Interviewer: The target is an actinomycete histidine kinase/HSP90-like ATPase domain-containing protein, possibly just one domain of it: MDEIEILLLGDLTISVAAPASETLMLLIDMAHELGEISYLDPSAGLLEIVIEFVEEPTSSVLLSMQGRGNATTEVFCSVEPLSGGVSPPADAVARLLHRTLIHADSP

The starting binder is a nanobody, numbered sequentially rather than by an antibody scheme: QVQLVESGGGSVQAGGSLRLSCAASGNASSLVAMGWFRQGPGKEREGVASIDTLSGRTYYTDSVKGRFTISQDNAKNTIYLQMNSLKPEDTAMYFCAGSETIRRDSLAPENYDYWGRGTQVTVSS

Co-folded model of the target and the binder:
Amino acid sequence: MDEIEILLLGDLTISVAAPASETLMLLIDMAHELGEISYLDPSAGLLEIVIEFVEEPTSSVLLSMQGRGNATTEVFCSVEPLSGGVSPPADAVARLLHRTLIHADSP
Amino acid sequence: QVQLVESGGGSVQAGGSLRLSCAASGNASSLVAMGWFRQGPGKEREGVASIDTLSGRTYYTDSVKGRFTISQDNAKNTIYLQMNSLKPEDTAMYFCAGSETIRRDSLAPENYDYWGRGTQVTVSS
Repeated sequence: MDEIEILLLGDLTISVAAPASETLMLLIDMAHELGEISYLDPSAGLLEIVIEFVEEPTSSVLLSMQGRGNATTEVFCSVEPLSGGVSPPADAVARLLHRTLIHADSP
Repeated sequence: QVQLVESGGGSVQAGGSLRLSCAASGNASSLVAMGWFRQGPGKEREGVASIDTLSGRTYYTDSVKGRFTISQDNAKNTIYLQMNSLKPEDTAMYFCAGSETIRRDSLAPENYDYWGRGTQVTVSS
């Protein structure tokens, strides 16, 4: 089984070495590990996850996918709290997402 | 662009079972959510069970948990509702619904764009 390369580029972008449709399936699996999907529109490349954090407020994590040819998909994340308070920083959330994706892809 | 056709309704005595089927045609692969809804006489349409077609995750209203099971075929263009231990209060017109998006509250009728014509289920005591 081929391993998919998953890289964290800068603060907020995750690069997945797979087409958008395959990347979406990976993101859905990740979403179910981290929280609940509150919105999914595959044609727009949008996925929103509600995540309950231990020390920060429950937050909405919006993922947007952009295909880069047939081989790579870039995933951008943004974070907002569902109510008042201060959500985790978006770069910390991106690191969590990246770690979760790598764990799911490896034995 | 997507057509939904229900089948499997009918009359049964309380305690009995029925299995509903809903076949999606047209651009059915675009559906990421499907579900079963019902409307009894003089009542509003309510969600019964739904399934995320990509992950297979299922959701149920409380009154049917443990009695009804939603499932899908391998091609993901047909869903089923196995209804066991039927009660007279389950009597309703049952509708299949589908959506090209997932929104919060997968049992809310307003989150679904495609609808079948319904199949009647009647449970007598």

How does it sit?

Designer: Every structure and outcome here is computed, not measured. CDR3 lies along a target strand, with I102 and R104 making backbone hydrogen bonds to the target's L40 and S38. The side chains of T101, I102 and R103 meet the target's D41, L40 and Y39. CDR2 faces a target helix, placing L54 against its M25 and I28, while R57 hydrogen-bonds to its H32. In CDR1, V32 rests on the target's P42.

Interviewer: The first round combines V32A, L54Y and R103V. What happens?

Designer: The design ranks far worse, and no reliable binding arrangement emerges. Two side chains shrink where they met the target's P42 and Y39, while a bulky ring replaces the leucine against the helix. Any of these could be responsible.

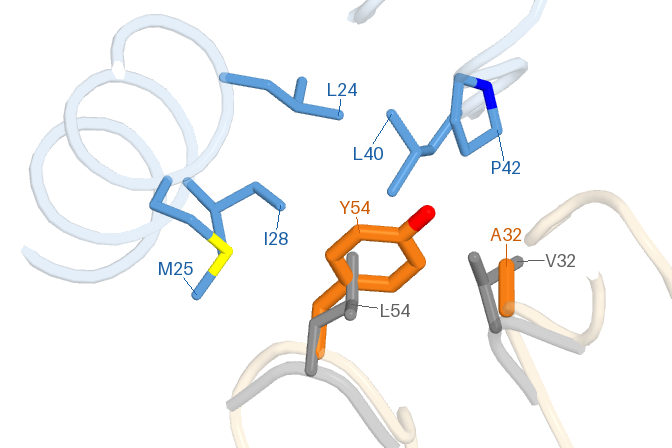
L54Y and V32A near the target's M25, I28 and P42, with old side chains gray, new ones orange and target residues blue. Throughout, dashed lines are the polar contacts of just the one model drawn; some don't hold up in repeat predictions, and the text doesn't count them.

Interviewer: What about R57N alone?

Designer: It is predicted to bind much more weakly, with no dependable placement. Arginine both leans on and hydrogen-bonds to the target's H32. The shorter asparagine may fail to supply a bond that the starting design needs.

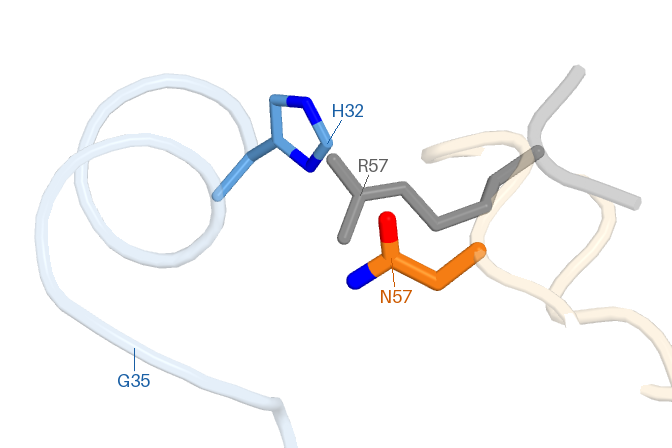
R57N beside the target's H32 and G35.

Interviewer: And L54W?

Designer: The modelled interface deteriorates sharply, leaving the binder's position uncertain. Leucine fits against the target's hydrophobic M25 and I28. Tryptophan is hydrophobic too, so its size or flat shape is the likelier problem.

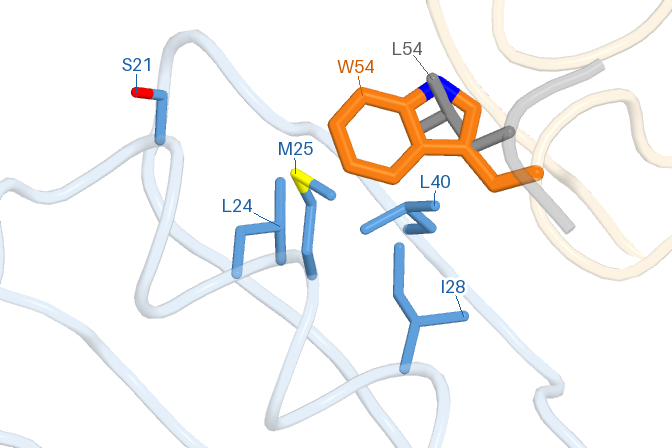
L54W with the target's L24, M25 and I28.

Interviewer: Staying in CDR2, what does D52L do?

Designer: It ranks better and becomes the working design. Aspartate had no consistent partner, whereas leucine grazes the target's H32. The binder's S55 gains a hydrogen bond to that histidine, though V32 loses touch with the target's P42. Removing a charge beside a largely hydrophobic surface may help the loop settle.

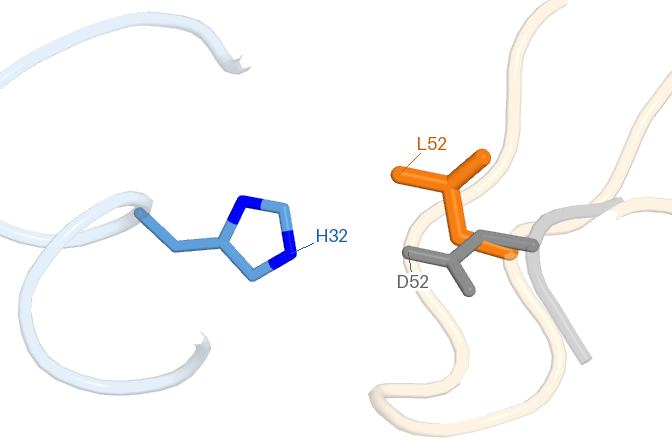
D52L next to the target's H32.

Interviewer: Next is S106T, in CDR3.

Designer: The modelled interface improves, so T106 stays. Neither serine nor threonine makes lasting contact with the target, and the contacts don't explain the gain.

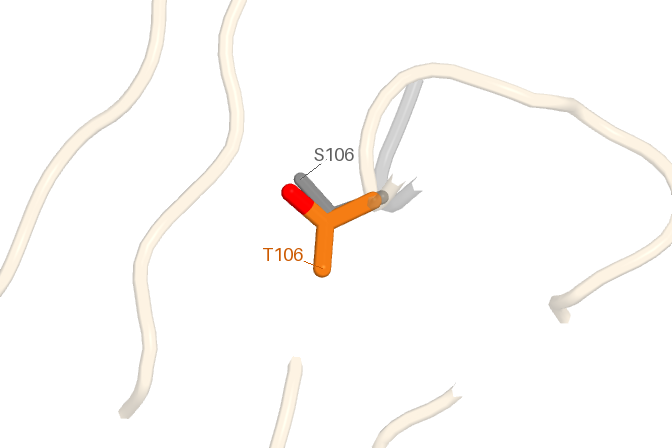
S106T, with no target residue near enough to be drawn.

Interviewer: How do L54G and I102V fare together?

Designer: They rank far worse, and the complex has no trustworthy structure. Glycine removes the side chain that meets the target's M25 and I28. Valine shortens the one that now covers its I37 and L40. Lost hydrophobic packing is a plausible cause, at either site or both.

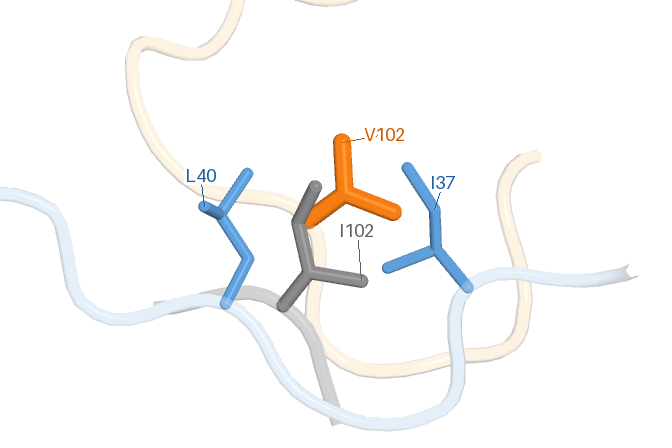
I102V with the target's I37 and L40.

Interviewer: What comes of Y59T, T101I and I102Y?

Designer: This variant is predicted to bind more tightly, and all three changes enter the working design. I101 keeps threonine's contact with the target's D41 and adds its Y39, a ring that suits a nonpolar neighbour. Y102 retains the packing on the target's I37 and the backbone bond to L40, but no longer packs against L40. In CDR2, T59 gives up tyrosine's hydrogen bond to the target's E36, which the binder's R104 now leans on. No single change can take the credit.

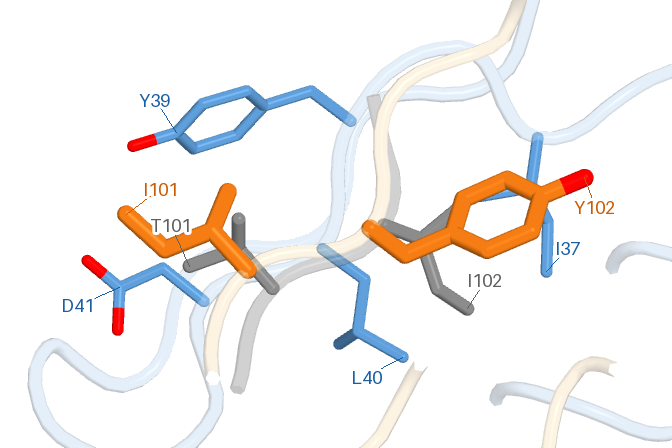
I102Y and T101I along the target's I37, Y39, L40 and D41.

Interviewer: Now Y102F with R104I?

Designer: The design ranks much worse, with no convincing fit. Phenylalanine drops the hydroxyl from the ring beside the target's I37. Isoleucine puts a branch close to the backbone where arginine lay along the target's E36 and S38. Either might disturb the strand pairing.

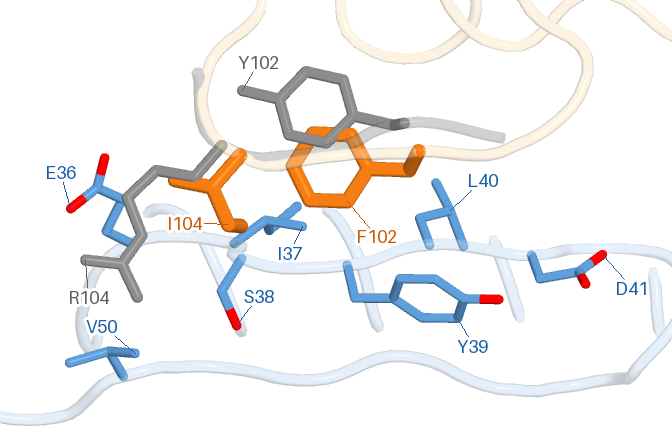
Y102F and R104I, laid onto the earlier design's pose, beside the target's strand from E36 to D41.

Interviewer: What if the only change is Y102E?

Designer: Predicted binding is far weaker. Glutamate keeps the backbone bond to the target's L40 and touches both I37 and L40, but that places a charge against hydrophobic side chains, which is probably costly. Elsewhere, S55 loses its bond to the target's H32, and R103 comes away from the target's Y39.

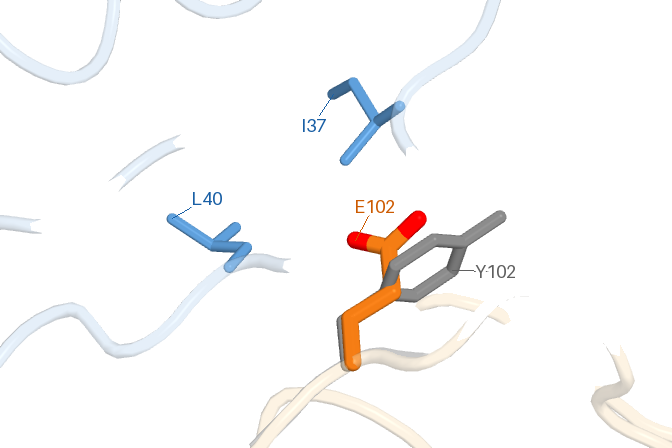
Y102E with the target's I37 and L40.

Interviewer: This round pairs R57N with R104A.

Designer: It ranks about the same, and the working design stands. N57 still rests on the target's H32. A104 loses the contact with the target's E36 but keeps both packing and backbone bonding with S38, so arginine seems dispensable there. Why is R57N tolerated now? Perhaps because, in the working design, S55 rather than R57 supplies the hydrogen bond to the histidine.

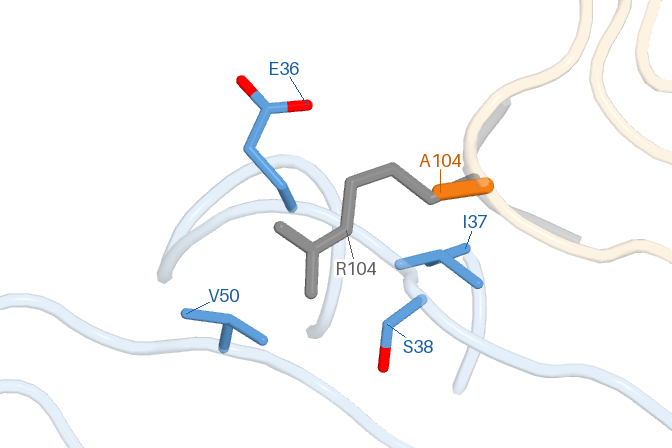
R104A near the target's E36, I37 and S38.

Interviewer: And L54N with E100S?

Designer: The modelled interface deteriorates badly, and the binder finds no clear position. Asparagine is close to leucine in size but polar, a poor match for the target's M25 and I28. E100, in CDR3, only brushes the target's L40 and P42. That makes L54N the stronger suspect, though the pair can't be separated.

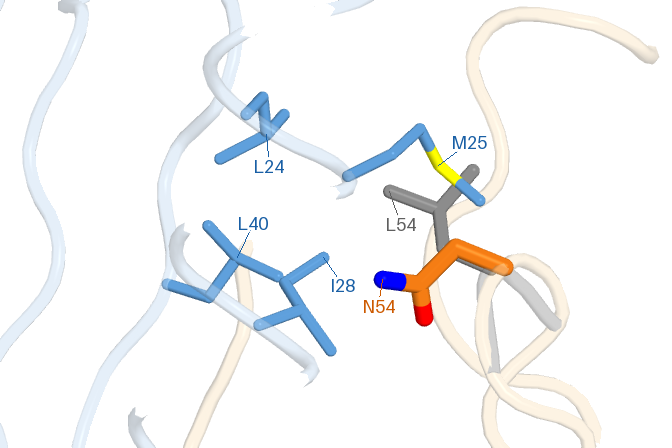
L54N, laid onto the earlier design's pose, near the target's M25 and I28.

Interviewer: How does L54F compare?

Designer: It ranks far worse, without a credible docking arrangement. Phenylalanine preserves the hydrophobic character, so, as with tryptophan, the patch at the target's M25 and I28 appears to favor leucine's smaller, branched shape.

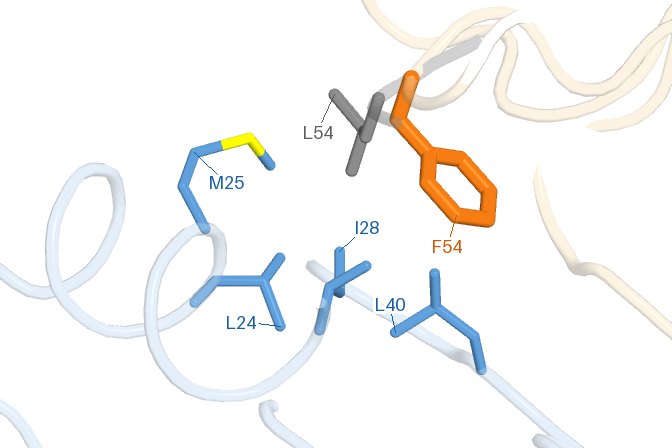
L54F with the target's L24, M25 and I28.

Interviewer: What about L52F and R104L?

Designer: The pair is predicted to bind more tightly and is carried forward. L52 only skimmed the target's I28, H32, I37 and L40, while F52 sits firmly against them, apparently filling the space between helix and strand. L104 preserves arginine's contacts with the target's E36 and S38, backbone bond included. Y102 also gains packing on the target's L40. The ring at 52 is an appealing explanation, but neither change appears alone.

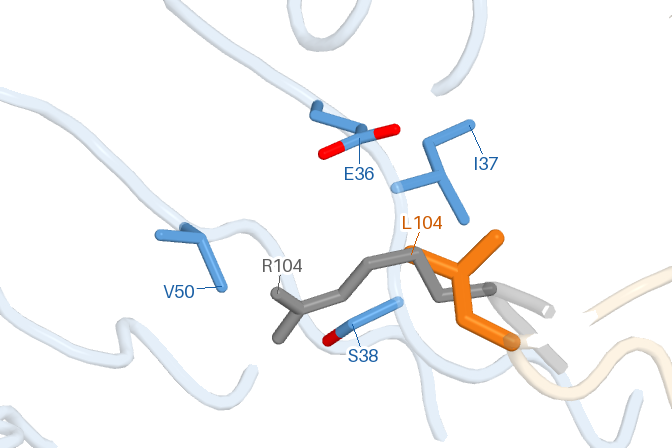
R104L beside the target's E36, I37 and S38.

Interviewer: Then I101F?

Designer: The modelled interface deteriorates greatly, and the placement becomes unreliable. Isoleucine lies against the target's Y39 and D41. A ring may be too bulky there, or less suited to holding the loop's shape than the beta-branched threonine and isoleucine.

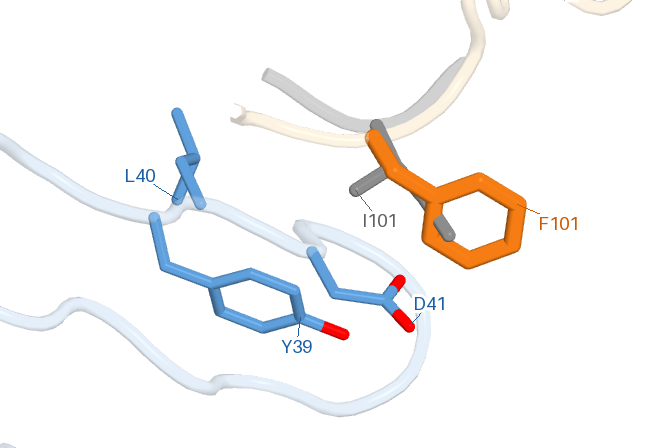
I101F, laid onto the earlier design's pose, by the target's Y39, L40 and D41.

Interviewer: What do Y102F and L104W give?

Designer: A far worse ranking and no settled complex. The ring against the target's I37 and L40 loses its hydroxyl, and a much larger residue must fit by its E36 and S38. Both rounds with Y102F also alter position 104, so neither shows that the hydroxyl is needed.

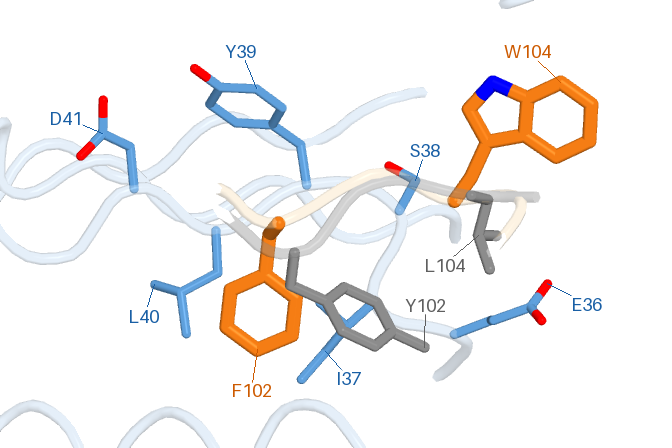
Y102F and L104W, laid onto the earlier design's pose, along the target's E36 to D41.

Interviewer: And Y102R by itself?

Designer: It is predicted to bind far more weakly, and its position can't be trusted. Like glutamate, arginine brings a charge to the target's I37 and L40. With both signs faring poorly, this spot seems to prefer an uncharged, largely hydrophobic side chain.

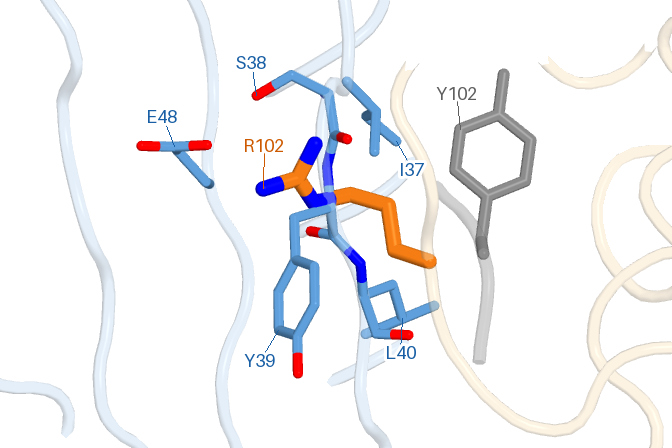
Y102R, laid onto the earlier design's pose, near the target's I37, L40 and E48.

Interviewer: How about F52I with L104F?

Designer: That ranks much worse. I52 merely grazes the target's H32 and loses I28, I37 and L40. F104 keeps its packing and backbone bond with the target's S38 but loses E36. Y102 gains a hydrogen bond to the backbone of the target's I37 and a contact with Y39, evidently not enough to compensate. The emptied space at 52 may matter most, though L104F could contribute.

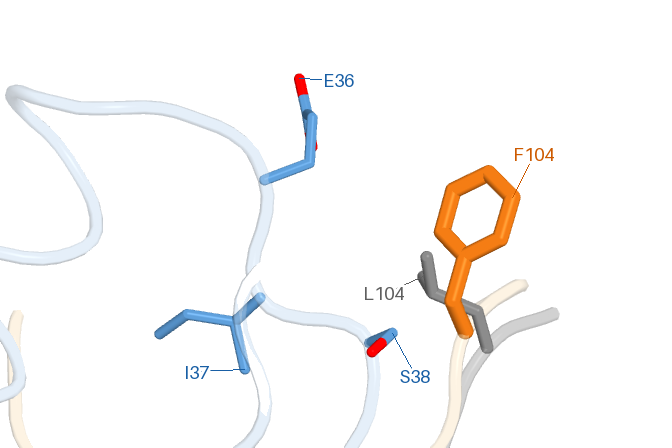
L104F with the target's E36, I37 and S38.

Interviewer: Which design comes out best overall?

Designer: The working design from the L52F and R104L round. Relative to the start, it carries D52F, Y59T, T101I, I102Y, R104L and S106T. It ranks far better, and its interface is predicted with confidence.

Its sequence is: QVQLVESGGGSVQAGGSLRLSCAASGNASSLVAMGWFRQGPGKEREGVASIFTLSGRTTYTDSVKGRFTISQDNAKNTIYLQMNSLKPEDTAMYFCAGSEIYRLDTLAPENYDYWGRGTQVTVSS

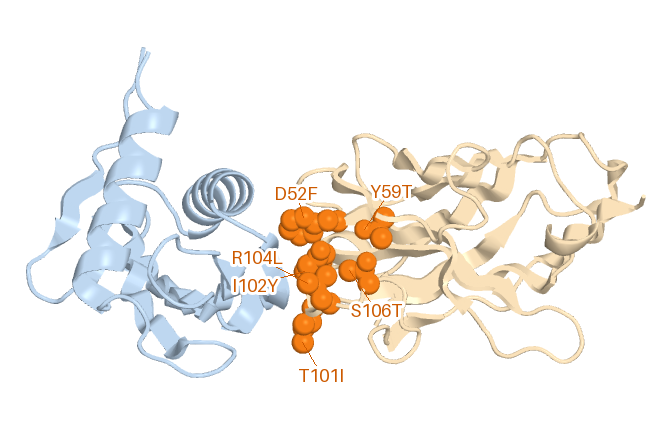
The whole final complex, with the target pale blue, the binder pale orange and side chains that differ from the start as orange spheres.

Interviewer: So what does this target want from a binder?

Designer: The predictions favor backbone pairing with its exposed strand, supported by well-fitted hydrophobic side chains. Binder positions 102 and 104 bond to the backbone of the target's L40 and S38. Tyrosine suits 102, over the target's I37 and L40. Leucine suits 104, although arginine and alanine are also accommodated. I101 and R103 meet the target's Y39, and V32 rests on its P42.

In CDR2, the predictions favor phenylalanine at 52, bridging helix and strand, and leucine at 54, against the target's M25 and I28. The target's H32 appears to want a hydrogen-bond partner, here S55, with R57 alongside. T106 helps for reasons the contacts leave open.

Avoid charge at 102 and bulky rings at 54 or 101. Small or polar residues at 54, isoleucine at 52 and rings at 104 also look unfavorable, though that evidence comes only from combined changes.